Interviewer: What surface does this antibody Fv cover?

Designer: A patch of strands, loops and helices on a bacterial DUF2442 domain-containing protein, where acidic side chains lie among prolines and aromatic rings.

Interviewer: The target sequence is: MVYFVVRTEITNISNHGVWLLSNDRELFLSYDDFPWFRDAPVGKILKVEEPTPDHFYWPDLDVDIGIETIEHPERFPLKFK

The starting heavy and light chains are: VH: QVQLQQSDAELVKPGASVKISCKASGYTFTISGIHWAKQKPEQGLEWIGYIDFITGEIKYNEKFKGKATLTADKSSSTAYMQLNSLTSEDSAVYFCKRPVPHHWGQGTTLTVSS VL: DIQMTQSPASLSVSVGETVTITCRASENINGYLAWYQQKQGKSPQLLVYAANKLADGVPSRFSGSGSGTQYSLKINSLQSEDFGSYYCQHHYTVALTFGGGTRLEIK

Predicted structure:
């Protein structure tokens, strides 16, 4: 049997941030830590891919983020505007 | 869209060192790190290593340990690769690329000639 | 490291023909495979990622397929601009590896 690749998708968008499901983990990206989502169109936020395991890409926002940054944003403040 | 701009072509003598740069620029971008690859004339692509801008992790292809040294300047969004003890076997085009498959630098040609 | 075996190494074909290029990974890469086209003197350009997803702007005559260790790139009705080199690459682990390449030449 072919092994299934776990889906990557946005499960919720709220006034506080964005929820991302990857490999049975639900990850939260707050607007405070990931500010480019705050004013982005919903359609662009929803279009997320995981082209490399634990690495996420939003093609219409031109953002790539590794899982360490999502899980530990306090240790790895973003340096790009 | 993020653009990866590499430094200009280099012509160097054997035994020297060279430092190639890869600058990330664009309107809105977050780049987790940079991969480097080598392509000799009329040959395939060979992975050299990876440096993560955010975590600081560095990983090398064993073949290039001691040959290549990866560094980054977070404030300028620039990755660097230094190649040491150059020989004619190091003559190649060197590419930087994002962790995602979508974006590559334009390449930097290194010619090692006596 | 995961080794990628790409075949054929070269093809000589005519405009309008259909070609298939294959890659085999030494271990399961779970569909994390990209295909690139490279013109002489240029950077590789993404055609397909995640085994079967067409990159933006790539003509629908290109398609990717496969799973596990076996992957293919298919080009239907070749056009003159499709000649060049093609590479597969896994993006399953940090230690990237490339297939040996396929040179596609006009007959």
């Amino acid at each position: 049997m072919v092994y299934f690749v776990v889906r990557t998708e946005i499960t919720n968008i709220s006034n506080h941030g964005v929820w991302l499901l990857s490999n049975d983990r639900e990850l939260f990206l707050s607007y405070d830590d990931f500010p480019w989502f705050r004013d982005a169109p919903v359609g662009k936020i929803l279009k997320v891919e995981e082209p490399t395991p634990d690495h996420f890409y939003w093609p219409d926002l031109d953002v790539d983020i590794g899982i360490e940054t999502i899980e530990h944003p306090e240790r790895f403040p973003l340096k790009f505007k | 869209q993020v653009q990866l701009q590499q430094s200009d072509a280099e012509l160097v003598k054997p035994g020297a060192s060279v430092k190639i740069s890869c600058k990330a620029s664009g309107y809105t971008f977050t780049i987790s790190g940079i991969h480097w690859a080598k392509q000799k004339p009329e040959q395939g692509l060979e992975w050299i290593g990876y440096i993560d801008f955010i975590t600081g992790e560095i990983k090398y292809n064993e073949k290039f340990k001691g040959k290549a040294t990866l560094t980054a300047d977070k404030s300028s969004s620039t990755a660097y690769m230094q190649l040491n003890s150059l020989t004619s076997e190091d003559s190649a085009v060197y590419f930087c690329k994002r962790p995602v498959p979508h974006h590559w630098g334009q390449g930097t040609t290194l010619t090692v000639s006596s | 490291d995961i080794q990628m075996t790409q075949s054929p190494a070269s093809l000589s074909v005519s405009v309008g023909e259909t070609v298939t290029i294959t890659c085999r990974a030494s271990e399961n890469i779970n569909g994390y495979l990209a295909w690139y086209q490279q013109k002489q003197g240029k950077s590789p350009q993404l055609l397909v990622y995640a085994a079967n997803k067409l990159a933006d702007g790539v003509p629908s005559r290109f398609s990717g397929s496969g799973s596990g260790t076996q992957y293919s790139l298919k080009i239907n009705s070749l056009q003159s601009e499709d000649f060049g080199s093609y590479y597969c690459q896994h993006h399953y682990t940090v230690a990237l590896t490339f297939g040996g390449g396929t040179r596609l030449e006009i007959k």

How should we read the results?

Designer: Every structure and outcome here is computed, not measured. Numbering is sequential along each chain, with no antibody scheme, and each variant builds on the best design so far.

Interviewer: What does light Tyr32→His do?

Designer: It underperforms the starting design in silico. The tyrosine rests against the target's Pro51, Thr52 and Pro53 loop. Histidine may cover that loop less well, but the variant has no reliable pose to confirm this.

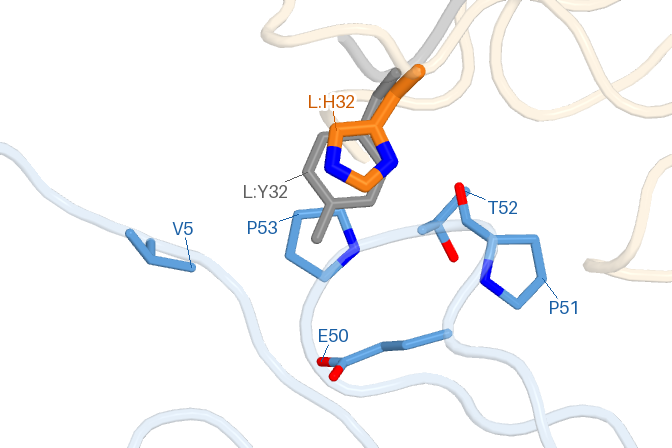
Light Tyr32→His, with the old side chain gray, the new one orange and target residues, including Pro51, Thr52 and Pro53, blue. Here and below, any dashes link polar atoms that lie close in one sampled model; the text counts only contacts that most of the models share.

Interviewer: And heavy Pro99→Ile/light His91→Ser/light Val94→Leu?

Designer: This outperforms the start in silico, and all three mutations are kept. In CDR-L3, light Ser91 retains histidine's hydrogen bond to the target's Pro51 backbone, shifts its packing to Thr52 and bonds to that residue through its own backbone. Heavy Ile99 meets target His55 as proline does, while light position 94 has no stable contact either way. Heavy Phe29 also gains target Leu61 and Val63. No single mutation can take the credit.

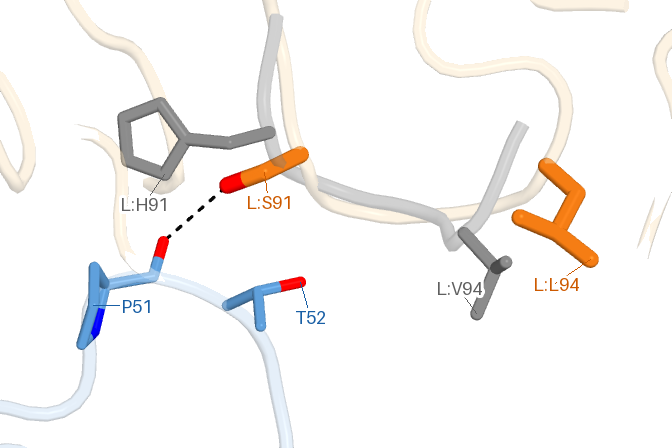
Light His91→Ser/light Val94→Leu, with target Pro51 and Thr52.

Interviewer: Heavy Ser32→Leu?

Designer: In silico, it underperforms the best design so far. This CDR-H1 serine hydrogen-bonds to target Asp64 through both side chain and backbone. Leucine exchanges those bonds for packing against target His55 and Ile65, probably a poor trade beside a carboxylate.

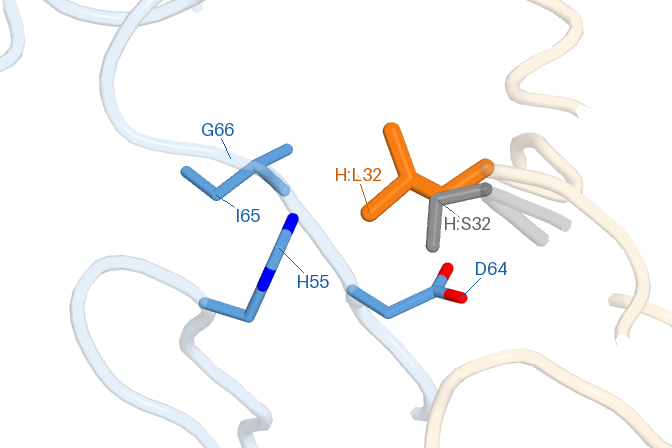
Heavy Ser32→Leu near target His55, Asp64 and Ile65.

Interviewer: What about its neighbour, heavy Ile31→Thr?

Designer: That underperforms in silico. Isoleucine only grazes target Asp64, whereas threonine bonds to the target's Gly66 backbone and touches Thr69. But the pose shifts, and heavy Phe29 and Thr30 lose hydrophobic contacts, which may outweigh the gain.

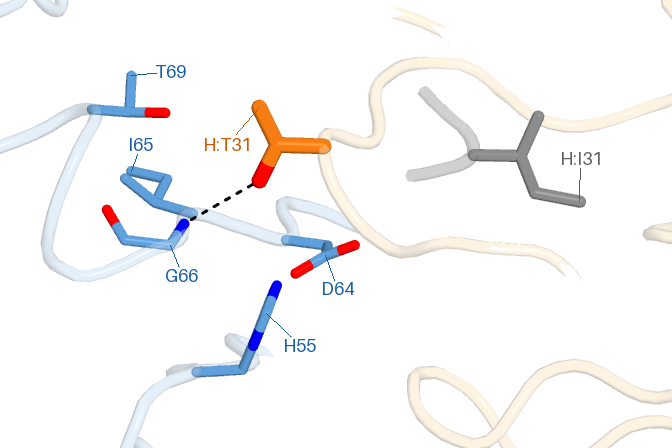
Heavy Ile31→Thr, with the old binder laid onto the new pose, near target Asp64, Gly66 and Thr69.

Interviewer: Heavy Thr55→Ser?

Designer: Serine underperforms threonine in silico. Both touch target Phe76 from CDR-H2, so the local contact doesn't explain it. Losses elsewhere may matter, including the salt bridge from light Asp56 to target Lys47.

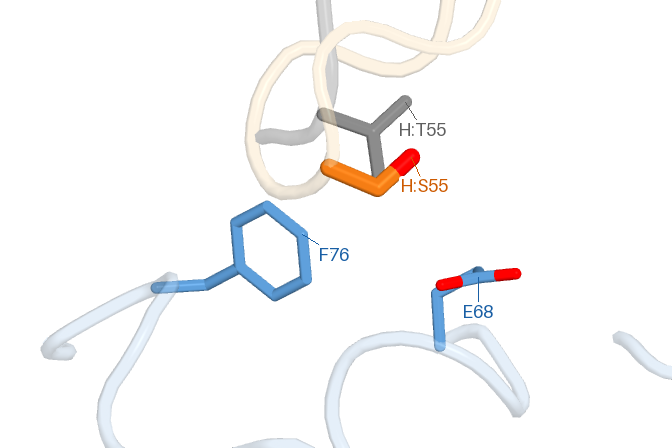
Heavy Thr55→Ser beside target Glu68 and Phe76.

Interviewer: How does heavy Tyr27→Ile fare?

Designer: It outperforms the best design so far in silico and is carried forward. The CDR-H1 tyrosine leans on target Lys81, while isoleucine has no lasting contact. Heavy Val2 takes over from heavy Thr28 in bonding to target Asp62, and heavy Thr30 loses a bond to target Asp64. Any benefit seems indirect, perhaps in how the loop settles.

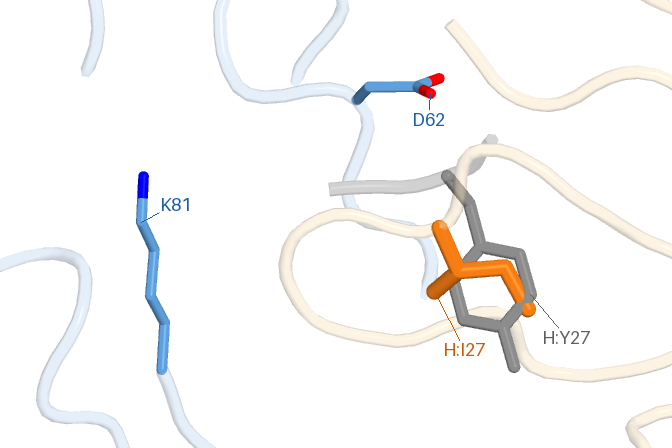
Heavy Tyr27→Ile with target Asp62 and Lys81.

Interviewer: Heavy Arg98→Lys/light Tyr32→Ser/light Tyr92→Leu?

Designer: The combination underperforms by a wide margin in silico. Heavy Arg98, in CDR-H3, forms salt bridges with target Asp62 and Asp64, and both light tyrosines touch target Pro53. Lysine keeps the charge but lacks arginine's broad, hydrogen-bonding tip, and both rings disappear. With no trustworthy pose and three mutations, the cause stays open.

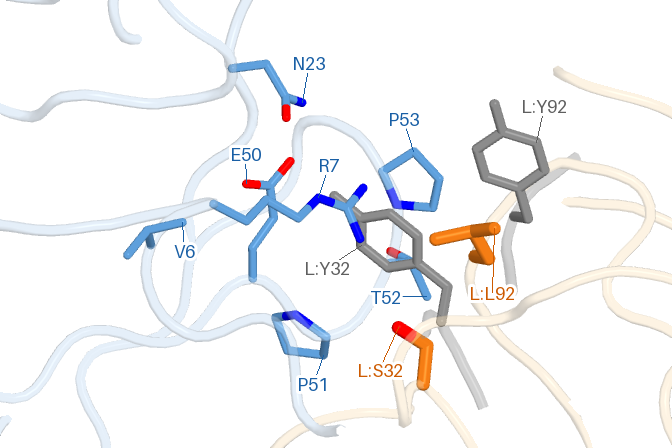
Light Tyr32→Ser/light Tyr92→Leu near target Val6, Pro51, Thr52 and Pro53.

Interviewer: And heavy Ile27→Leu?

Designer: Leucine underperforms isoleucine in silico. It brushes target Asp62, and heavy Phe29 gains target Phe80, but the bond from heavy Val2 to Asp62 disappears. That bond accompanies isoleucine in both comparisons at this position, so it may contribute to the preference.

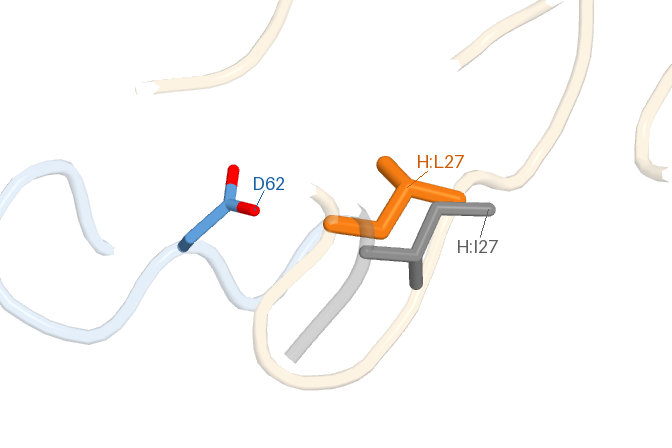
Heavy Ile27→Leu beside target Asp62.

Interviewer: What happens with heavy Phe29→Arg/heavy Thr55→Asp/light Tyr32→Thr?

Designer: In silico, it underperforms severely. Heavy Phe29 sits against the target's hydrophobic Trp36, Leu61 and Val63, whereas arginine bonds to the Leu61 backbone and lies against Asp62. Heavy Asp55 still meets target Phe76, but light Thr32 loses the tyrosine's contacts. Lost aromatic packing is a plausible cause, though it isn't isolated.

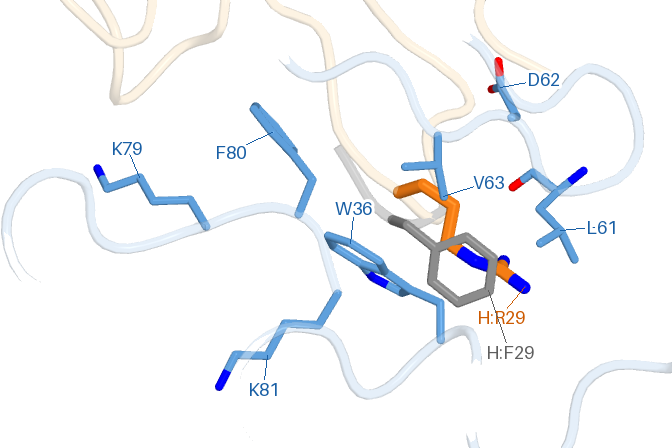
Heavy Phe29→Arg among target Trp36, Leu61, Asp62 and Val63.

Interviewer: Heavy Phe29→Gln alone?

Designer: This variant underperforms in silico. Glutamine still reaches target Trp36 and Val63 but swaps Leu61 for Asp62, and heavy Val2 loses its bond to that aspartate. A polar amide probably suits this oily patch less than a phenyl ring.

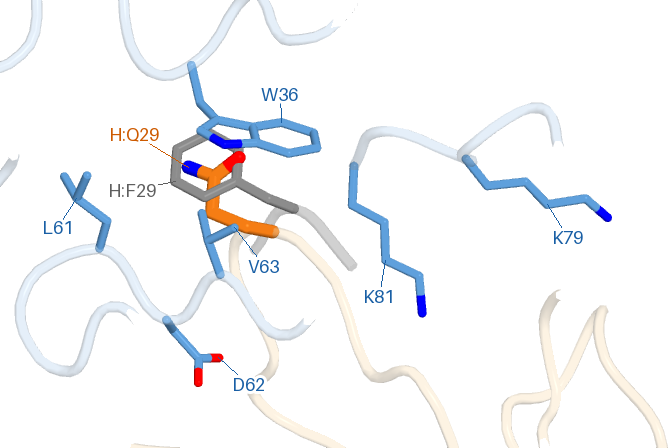
Heavy Phe29→Gln among target Trp36, Leu61, Asp62 and Val63.

Interviewer: Heavy Ile31→Asn/light Gly31→Val/light Ser91→Trp?

Designer: Together they greatly underperform in silico. Position 31 of each chain makes only glancing contact, before and after. Light Trp91 keeps the backbone bond to target Thr52 but loses serine's bond to Pro51, and heavy Phe29 leaves target Leu61 and Val63. The bulky indole may disturb the fit, although the other mutations could contribute.

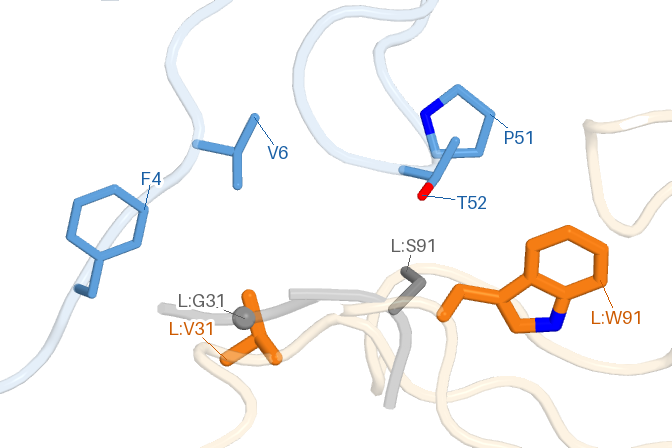
Light Ser91→Trp/light Gly31→Val with target Phe4, Val6, Pro51 and Thr52.

Interviewer: What about heavy Thr55→Ile?

Designer: It underperforms sharply in silico. Contact with target Phe76 persists, and only the contact between heavy Phe29 and target Leu61 is lost, which hardly explains so large a drop. Since serine also falls short, the site may favor threonine's combination of hydroxyl and small branched shape.

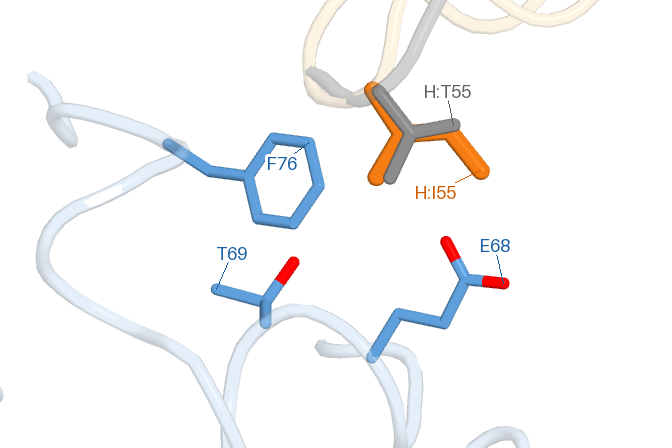
Heavy Thr55→Ile near target Glu68, Thr69 and Phe76.

Interviewer: Light Ser91→Ile?

Designer: In silico, isoleucine underperforms serine. It keeps the backbone bond to target Thr52 and rests against Pro51, but its side chain cannot hydrogen-bond to that proline's carbonyl, which is the likely cost.

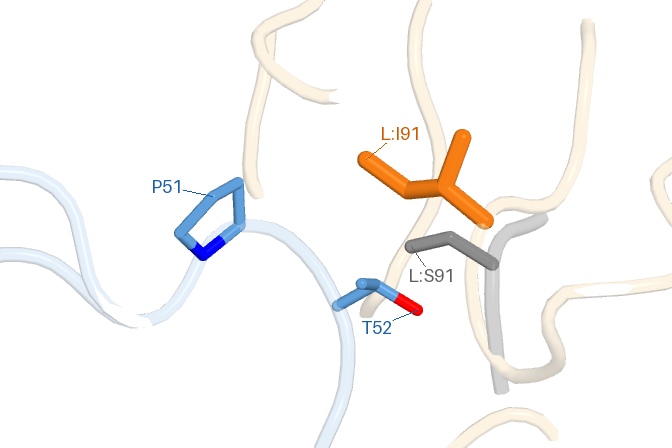
Light Ser91→Ile beside target Pro51 and Thr52.

Interviewer: Light Leu96→Ile?

Designer: This outperforms the best design so far in silico and takes its place. Neither side chain contacts the target consistently from this CDR-L3 position. Heavy Phe29 gains target Phe80, and heavy Ile31 settles against target Asp64, perhaps through an adjustment in how the two chains pack together.

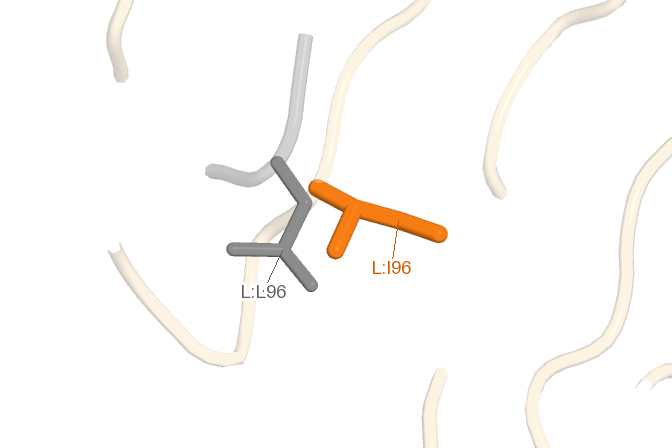
Light Leu96→Ile, with no target residue close enough to draw.

Interviewer: Heavy Arg98→Ser/heavy Pro101→Ala/light Ser91→Gly?

Designer: The set underperforms in silico. Heavy Ser98 cannot replace the salt bridges to target Asp62 and Asp64. Target Pro51 loses both a faint touch from heavy Pro101 and its bond from light Ser91. Backbone pairing of heavy Thr30 and Ser32 with target Asp64 also goes. These polar losses probably outweigh the contacts gained elsewhere, though the mutations can't be separated.

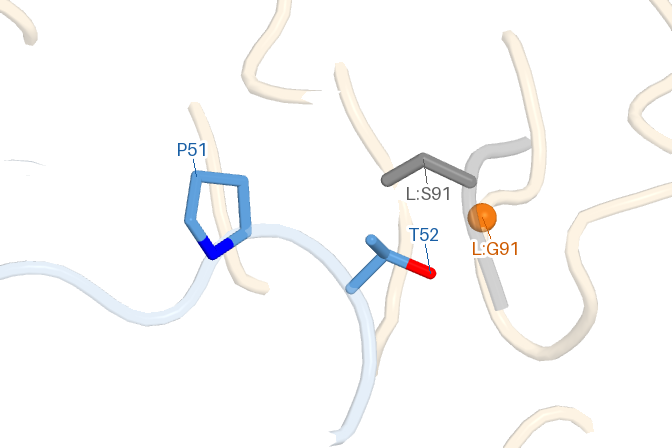
Light Ser91→Gly beside target Pro51 and Thr52.

Interviewer: And heavy Ile31→Gly/heavy Tyr50→Val/heavy Asp52→Gly?

Designer: That underperforms by a large margin in silico. Beforehand, heavy Ile31 lies against target Asp64, and heavy Tyr50 and Asp52 skim target His55. The glycines might loosen CDR-H1 and CDR-H2, but no dependable pose emerges to show it.

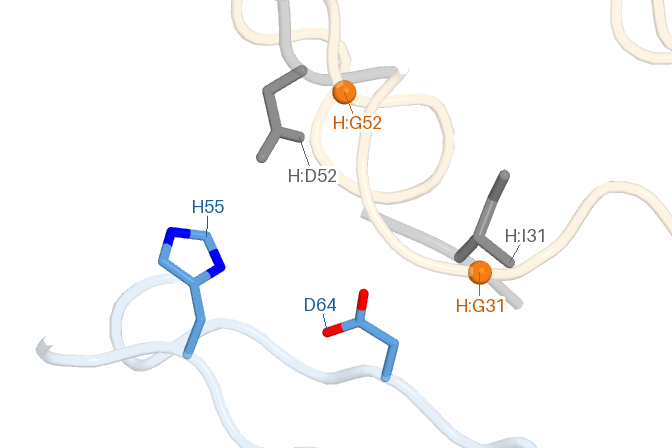
Heavy Ile31→Gly/heavy Asp52→Gly with target His55 and Asp64.

Interviewer: Which design comes out best overall?

Designer: The one carrying heavy Tyr27→Ile/heavy Pro99→Ile/light His91→Ser/light Val94→Leu/light Leu96→Ile. It far outperforms the start in silico, and its interface is predicted with moderate confidence.

Its sequence is: VH: QVQLQQSDAELVKPGASVKISCKASGITFTISGIHWAKQKPEQGLEWIGYIDFITGEIKYNEKFKGKATLTADKSSSTAYMQLNSLTSEDSAVYFCKRIVPHHWGQGTTLTVSS VL: DIQMTQSPASLSVSVGETVTITCRASENINGYLAWYQQKQGKSPQLLVYAANKLADGVPSRFSGSGSGTQYSLKINSLQSEDFGSYYCQHSYTLAITFGGGTRLEIK

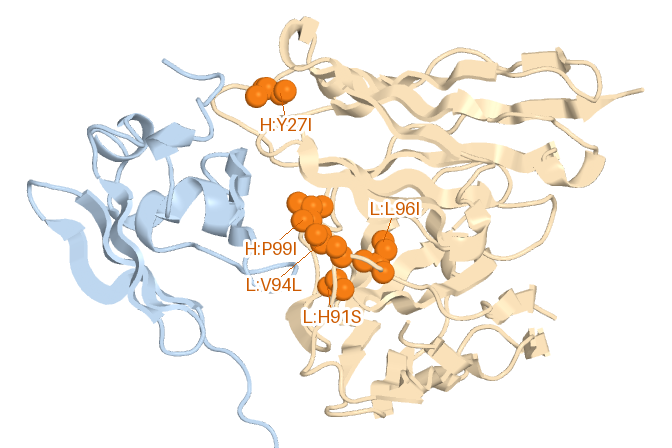
The whole final complex, with the target pale blue, the binder pale orange and side chains that differ from the start as orange spheres.

Interviewer: So what does this target want from a binder?

Designer: At the target's acidic Asp62 and Asp64, the predictions favor arginine at heavy 98, a small hydrogen-bonding serine at heavy 32, and backbone pairing from CDR-H1. The target's Trp36, Leu61, Val63 and Phe80 suit phenylalanine at heavy 29, and its Phe76 is best met by threonine among the residues tried at heavy 55. Along the target's Pro51 to Pro53 loop, they favor tyrosine at light 32 for packing and serine at light 91 for hydrogen bonding.

They also prefer isoleucine at heavy 27 and light 96, apparently as indirect support. They argue against polar replacements at heavy 29 or 31, shrinking light Tyr32, and exchanging the small hydroxyl side chains at heavy 32, heavy 55 or light 91 for larger hydrophobic ones.